A binder for this site on the DUF4248 domain-containing protein from Bacteroidaceae has to handle two kinds of surface at once. Aromatic and aliphatic side chains offer nonpolar packing, but between them lie charged groups and the exposed backbone of the C-terminal tail, which need hydrogen-bond partners if water is displaced. The binder here is a 116-residue nanobody. All structures and binding effects are predictions rather than measurements, and they may be mistaken.

Target sequence: MKKEEETFAIRTYDKAELASLYCPGREPGAALQNLYRWIRRIPRLTEELNATGYNKYRHCYLKQEVEIIVKYLGEP

Starting nanobody: EVQLVESGGGLVQPGRSLTLSCAASGFTIEFVTMGWYRQAPGKQRELVAAIRRESTKYADSVKGRFTISRDNAKNSIYLQMNSLRPEDTALYYCAAIYTLLGRSYWGQGTQVTVSS

This is the structural model for those sequences.
Amino acid sequence: MKKEEETFAIRTYDKAELASLYCPGREPGAALQNLYRWIRRIPRLTEELNATGYNKYRHCYLKQEVEIIVKYLGEP
Amino acid sequence: EVQLVESGGGLVQPGRSLTLSCAASGFTIEFVTMGWYRQAPGKQRELVAAIRRESTKYADSVKGRFTISRDNAKNSIYLQMNSLRPEDTALYYCAAIYTLLGRSYWGQGTQVTVSS
Repeated sequence: MKKEEETFAIRTYDKAELASLYCPGREPGAALQNLYRWIRRIPRLTEELNATGYNKYRHCYLKQEVEIIVKYLGEP
Repeated sequence: EVQLVESGGGLVQPGRSLTLSCAASGFTIEFVTMGWYRQAPGKQRELVAAIRRESTKYADSVKGRFTISRDNAKNSIYLQMNSLRPEDTALYYCAAIYTLLGRSYWGQGTQVTVSS
């Protein structure tokens, strides 16, 4: 039986971890900056994140925050 | 607000070609499963083609004749329909499928009629 590959699930992620799922093959810091740019380009995404009490200084996105990101950016 | 707007349908003769377009707004499509579905009168809606990132899938009945594509810059998908047959006559829908979120969004459809 082939070992199953890790696949994206909706859960809490380190921000760099989530960014690497969206931007595979990129250095994690670059992937993270790209994810930040994609989020900033969609004002309603930012509005919904902030409405949850999102802390931009935390190193992770909580499950609810990941759900919001996926809604606008898709399932990596 | 998520919207999907189909265009490009019409009446064409058998053997001819059409290109359908679907413009998406309110979300970006690159990481969304996007698809074309069709429903003929009295029949169930069926998958025609789907695209996600670099993967595509087609119904057996359209393989080799239809091609789905995506333009991330225009936030749009397309369906190139070649060698059209009367049985391709249907209302064609654009869909955005979020498998993990358990949601789907649909356009209003564009009619394709293949007749002599």

Residues are numbered sequentially along each chain, not by an antibody scheme. In the starting model, CDR1 places Phe27 and Thr28 at the target's Tyr72, and Phe31 among its Tyr22, Trp38, Gly74 and Pro76. Arg52 of CDR2 hydrogen-bonds to the backbone of target Glu75 and Pro76. CDR3 residues 98 to 101 cover the target's Phe8, Ile10, Glu67, Val70 and Lys71 and offer backbone hydrogen bonds to its Glu75. Each variant is made from and compared with the baseline, the best design so far.

R53I, in CDR2, ranks worse than the starting design. Arg53 only grazes the target's Tyr22, Pro24 and Pro76, and the isoleucine variant cannot be placed reliably. A polar residue may suit this edge position better, but such light contacts do not explain the loss.

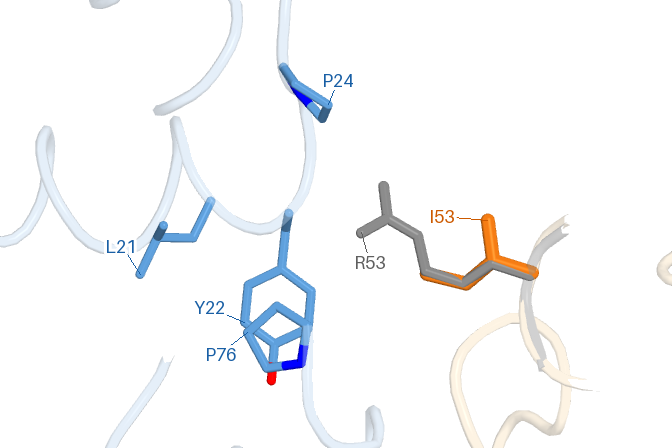
R53I laid onto the baseline pose, with the old side chain in gray, the new one in orange, and target Leu21, Tyr22, Pro24 and Pro76 in blue. These views use one predicted model apiece and draw its polar contacts as dashes; the text counts only contacts that most of the models share.

F31I, in CDR1, is expected to reduce affinity. The phenyl ring lies against target Tyr22, Trp38, Gly74 and Pro76, whereas isoleucine yields no dependable model of the complex. A shorter side chain that branches next to the backbone probably fits this space poorly.

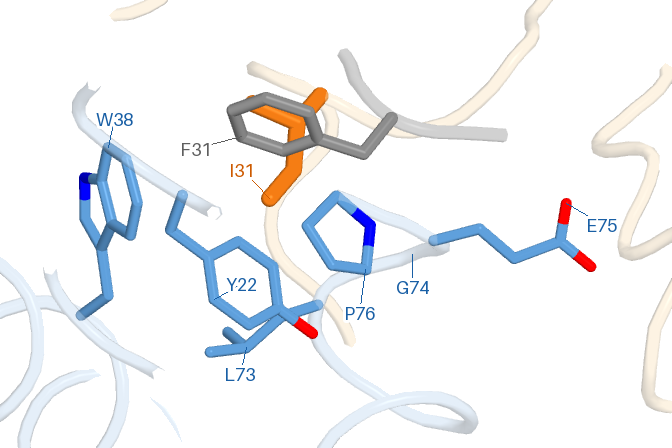
F31I among target Tyr22, Trp38, Gly74 and Pro76.

T28K in CDR1 and T99H in CDR3 together rank better, and both enter the baseline. Lys28 keeps the backbone-to-backbone hydrogen bond with target Tyr72 and trades threonine's additional bond there for packing against target Trp38 and Leu73, plausibly through its methylene chain. His99 bonds to target Glu75 through its backbone, as Thr99 does. The visible change is at position 28, but neither substitution is tested alone.

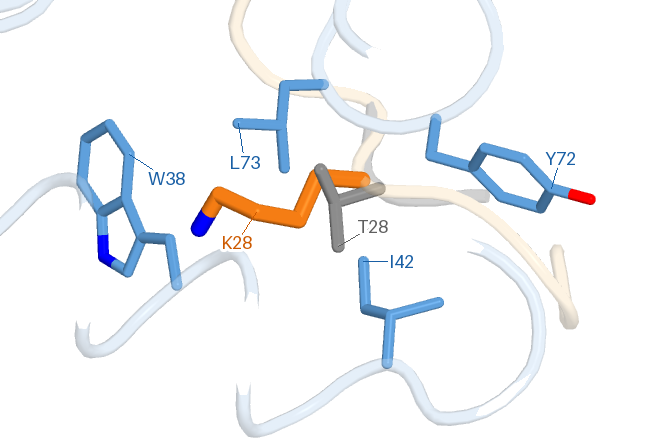
T28K beside target Trp38, Ile42, Tyr72 and Leu73.

On this new baseline, F31I ranks far worse. Once more the ring's packing on target Tyr22, Trp38 and the tail gives way to an uncertain binding mode. The neighboring Lys28 evidently cannot make up for isoleucine here.

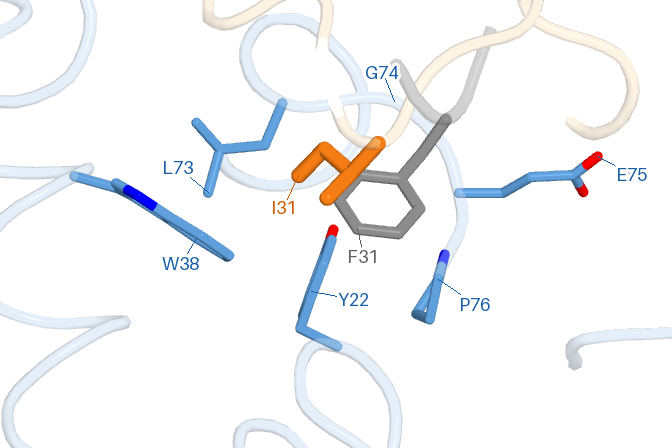
F31I with target Tyr22, Trp38 and Leu73 through Pro76.

F31L ranks about level with the baseline and is not carried forward. Leu31 keeps the packing on target Tyr22 and Gly74 and the backbone bond with Glu75, but misses Trp38 and Pro76. Binder Lys28 also loses target Trp38 and Leu73, and binder Leu101 loses target Ile10. Since leucine and isoleucine are isomers, their different outcomes suggest that shape matters beyond hydrophobicity.

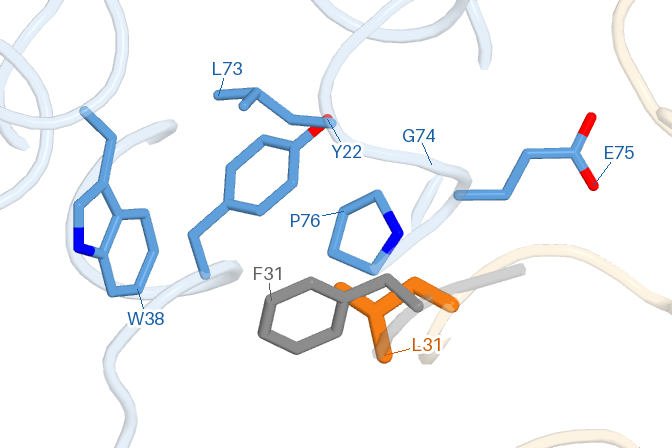
F31L among target Tyr22, Trp38, Gly74 and Pro76.

The CDR3 pair Y98R and L100A is predicted to destabilize the complex greatly. In the baseline, Tyr98 rests on target Val70, Lys71 and Glu75, and Leu100 on Phe8, Ile10 and Glu75. The variant has no trustworthy pose. Arginine would bring positive charge near the target's Lys71 and alanine would remove nonpolar surface, so either could be responsible.

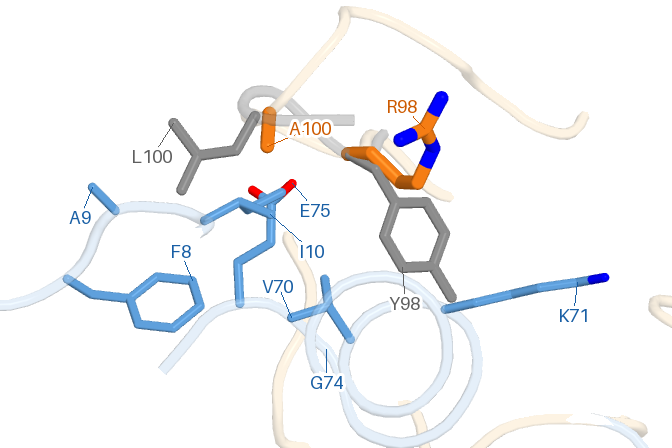
Y98R and L100A laid onto the baseline pose, with target Phe8, Ile10, Val70, Lys71 and Glu75.

Y98I, by itself, ranks far worse. It removes both the ring that covers target Val70, Lys71 and Glu75 and the hydrogen bond to the Lys71 backbone, and the nanobody's placement becomes unclear. Hydrophobicity alone seems insufficient at this position.

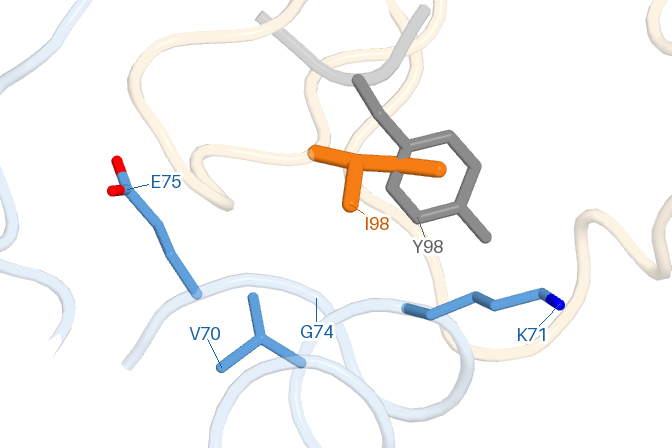
Y98I beside target Val70, Lys71, Gly74 and Glu75.

Combining L100N and Y105N in CDR3 is expected to reduce affinity sharply. Leu100 contacts the target's Phe8 and Ile10, while Tyr105 only brushes its Lys71, and neither asparagine can be positioned with confidence. A polar amide facing that nonpolar patch is the likelier cause, although the two effects are not separated.

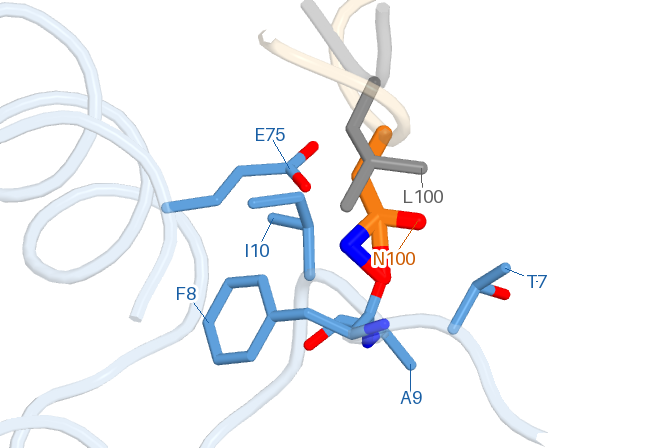
L100N near target Phe8, Ala9, Ile10 and Glu75.

With F27Y in CDR1, the design ranks worse. Either ring packs against target Tyr72, but in the variant the target's Glu75 loses its packing with binder Tyr98 and its hydrogen bond to the backbone of binder Leu101. The added hydroxyl gains no partner on the target and may subtly alter how CDR3 is seated.

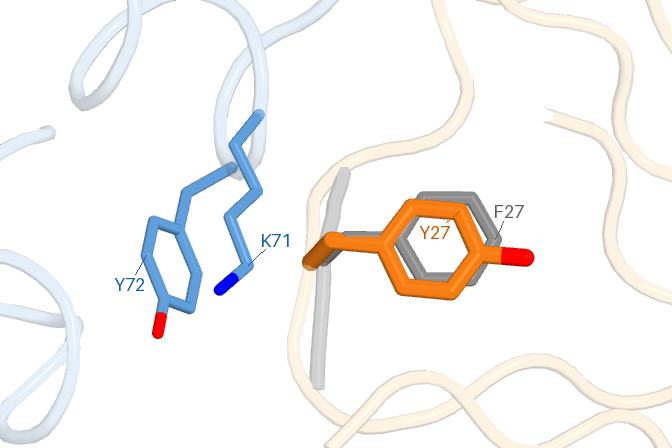
F27Y next to target Lys71 and Tyr72.

L100Y leaves predicted affinity essentially unchanged, so leucine stays. Tyr100 reproduces the packing on target Phe8, Ile10 and Glu75 and the backbone bond to Glu75. Elsewhere, binder Lys28, Phe31 and Tyr98 lose contact with target Trp38, Pro76 and Val70, respectively. The patch appears to accept a larger ring without rewarding it.

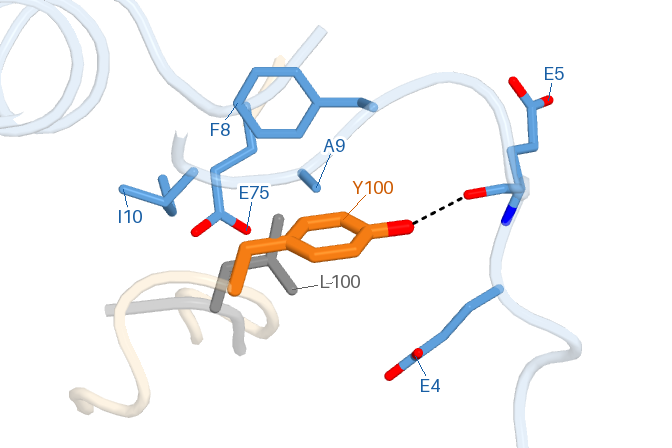
L100Y with target Glu4, Glu5, Phe8, Ile10 and Glu75.

F27L is predicted to destabilize the complex severely. Phe27 lies against target Tyr72, and with leucine no convincing bound arrangement emerges. Taken with F27Y, this suggests that the target's tyrosine is best matched by a flat, wholly nonpolar ring.

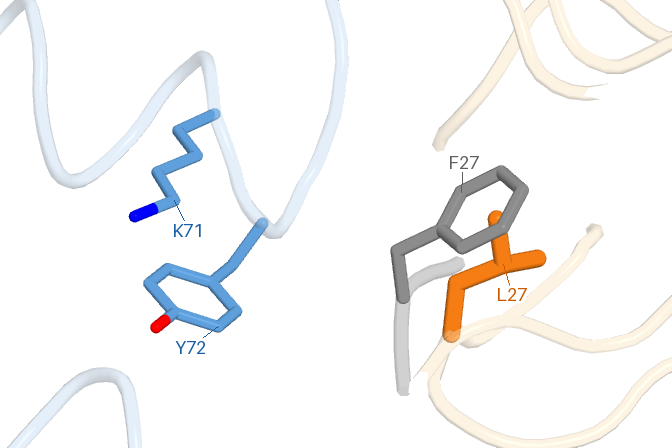
F27L next to target Lys71 and Tyr72.

Y98W is expected to enhance affinity greatly and joins the baseline. Trp98 covers the same target residues as tyrosine, Val70, Lys71 and Glu75, but its hydrogen bond goes to the backbone of Val70 instead of Lys71. The broader indole probably covers this helix end more fully while presenting its NH to an available carbonyl.

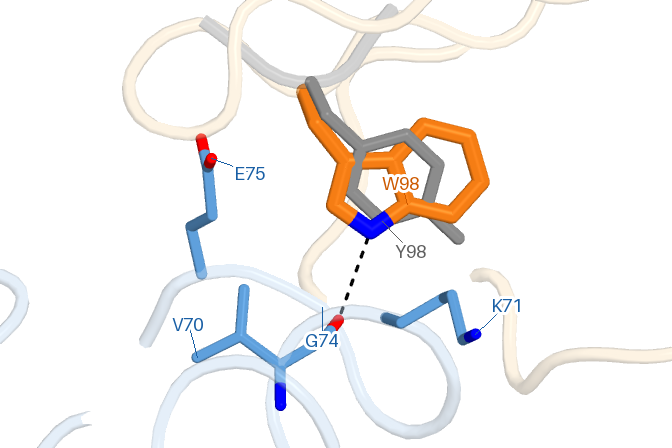
Y98W beside target Val70, Lys71, Gly74 and Glu75.

The variant carrying F31Y and H99K ranks far worse. Tyr31 gains a hydrogen bond to the backbone of target Tyr22 but loses contact with Trp38. Lys99 preserves the backbone bond to target Glu75, and the nanobody's overall pose moves. This variant alone cannot show which substitution does the damage.

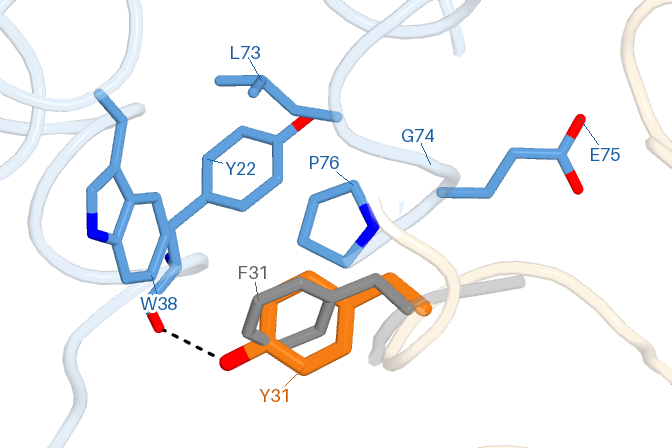
F31Y among target Tyr22, Trp38, Glu75 and Pro76.

F31Y on its own ranks worse. It again exchanges packing on target Trp38 for a bond to the Tyr22 backbone. Leucine also misses Trp38 without a clear penalty, so the cost may lie in accommodating the hydroxyl. The larger drop in the preceding pair suggests that H99K adds harm, at least alongside Tyr31.

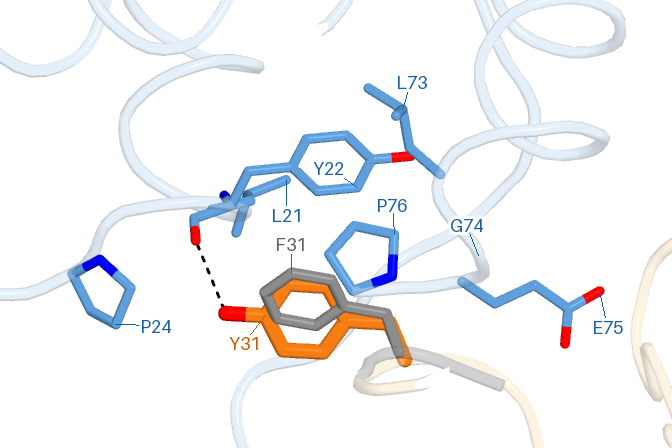
F31Y with target Leu21, Tyr22, Pro24, Glu75 and Pro76.

For K28P, the prediction is a strongly destabilized complex. Proline has no backbone NH, which probably explains why the bond with target Tyr72 disappears. It also gives up lysine's packing and merely skims target Ile42, Tyr72 and Leu73. Binder Phe27 comes off Tyr72, and Phe31 stops packing on target Glu75 and Pro76. A new bond from binder Arg53 to the target's Tyr22 backbone does not compensate.

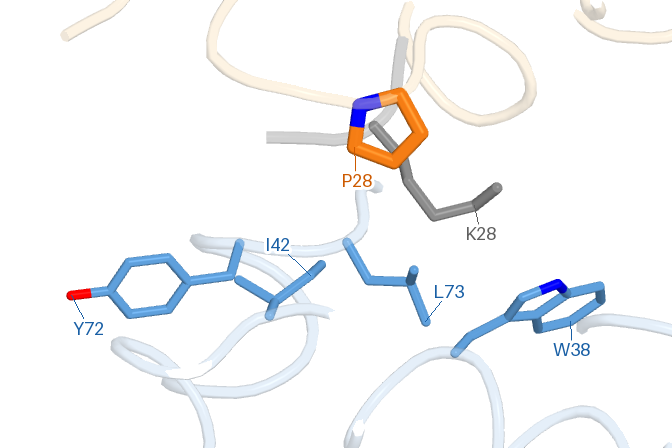
K28P beside target Trp38, Ile42, Tyr72 and Leu73.

K28W ranks about the same as the baseline, which keeps lysine. Trp28 holds the backbone bond with target Tyr72 and packs on Ile42 and Leu73 instead of Trp38 and Leu73. This position seems to tolerate quite different side chains as long as its backbone can still pair with the target.

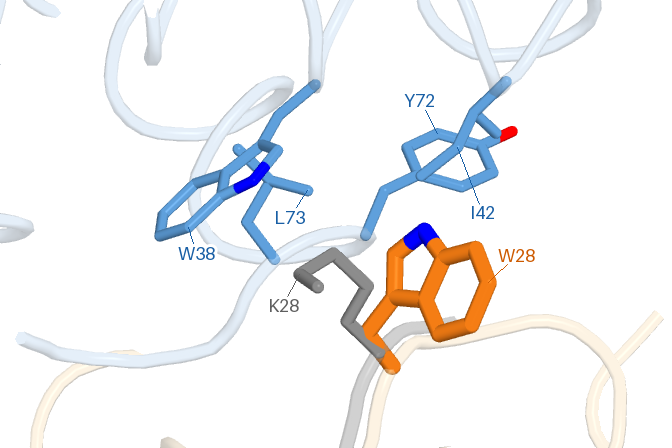
K28W beside target Trp38, Ile42, Tyr72 and Leu73.

Together, K28W and F31L are expected to reduce affinity by a wide margin. Trp28 spreads over target Trp38, Arg41, Ile42 and Leu73, while Leu31 retains Tyr22 and Gly74 but loses the ring's packing on Trp38, Glu75 and Pro76. Each substitution is roughly neutral alone, though F31L is tested singly only with Tyr98. Tolerance of leucine thus appears to depend on the rest of the binder.

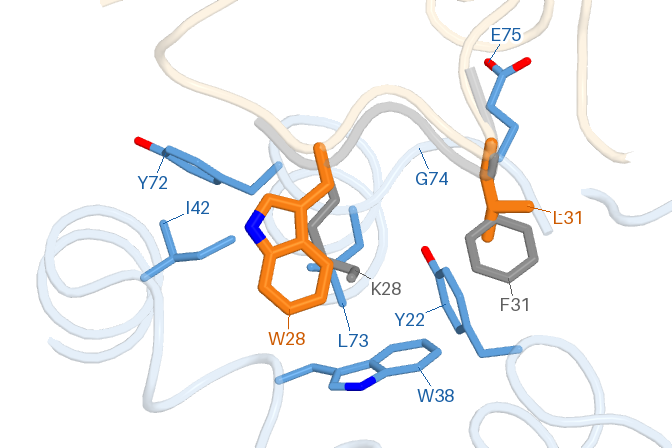
K28W and F31L with target Tyr22, Trp38, Ile42, Leu73 and Gly74.

G26I, in CDR1, is predicted to stabilize the complex and is carried forward. Gly26 scarcely reaches target Tyr72, whereas Ile26 packs against both Tyr72 and Arg44. Binder Lys28 also gains contact with target Ile42. The new side chain likely extends the nonpolar cover around Tyr72 into space that glycine leaves empty.

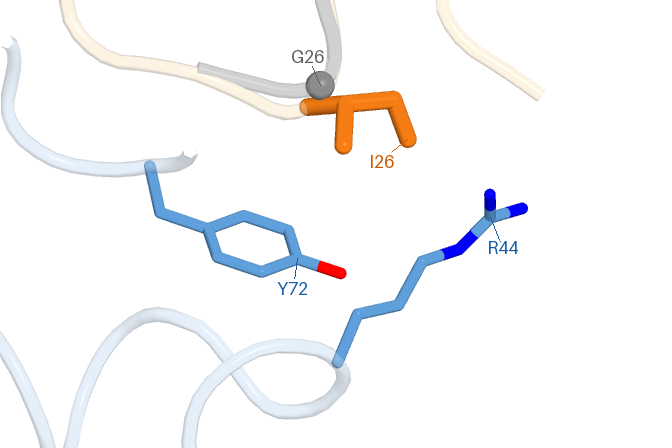
G26I with target Arg44 and Tyr72.

The reversion W98Y ranks far worse, so tryptophan stays. Tyrosine still lies on target Val70, Lys71 and Glu75, but its hydrogen bond returns from the Val70 backbone to that of Lys71, and binder Arg103 loses its packing on Lys71. The preference for the indole therefore holds with Ile26 present too.

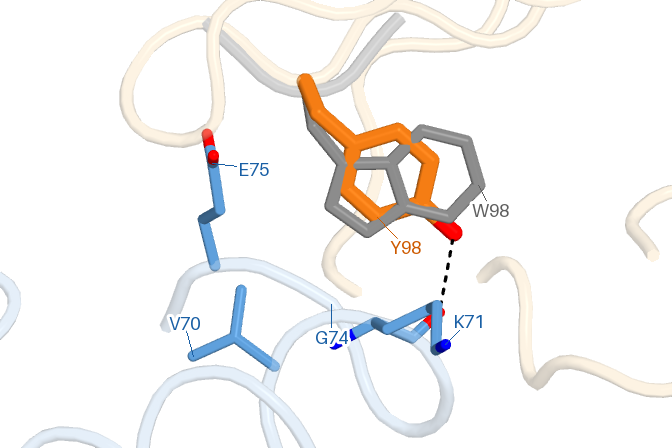
W98Y beside target Val70, Lys71, Gly74 and Glu75.

The best design overall carries G26I, T28K, Y98W and T99H. It ranks far better than the start, and its interface is modelled with confidence.

Final nanobody: EVQLVESGGGLVQPGRSLTLSCAASIFKIEFVTMGWYRQAPGKQRELVAAIRRESTKYADSVKGRFTISRDNAKNSIYLQMNSLRPEDTALYYCAAIWHLLGRSYWGQGTQVTVSS

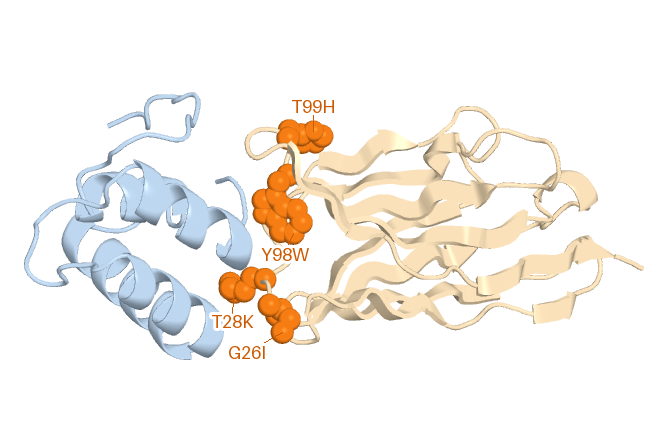
The whole final complex, with the target in pale blue, the binder in pale orange and the side chains that differ from the start as orange spheres.

The predictions favor a binder that hydrogen-bonds to the target's last helix and tail and surrounds those bonds with well-fitted nonpolar groups. In CDR1, that means isoleucine at 26 and phenylalanine at 27 against target Tyr72. Position 28 needs a free backbone NH and does well with a side chain that reaches target Leu73, such as lysine or tryptophan. Phenylalanine is the most dependable choice at 31, between the target's Tyr22, Trp38 and tail.

In CDR3, the models strongly prefer tryptophan at 98, bonded to the backbone of target Val70, and accept leucine or tyrosine at 100 over target Phe8 and Ile10. The backbone of binder residues 99 to 101 holds target Glu75, with histidine retained at 99. Binder Arg52 and Leu101 also form part of the interface, but no alternatives are tested there.

The predictions argue against proline at 28, an added hydroxyl at 27 or 31, leucine at 27, and isoleucine at 31, 53 or 98. Small or amide side chains at 100, asparagine at 105, arginine at 98 and lysine at 99 are suspect, though only from paired substitutions. Substitutions that look harmless singly, such as K28W and F31L, should not be assumed harmless together.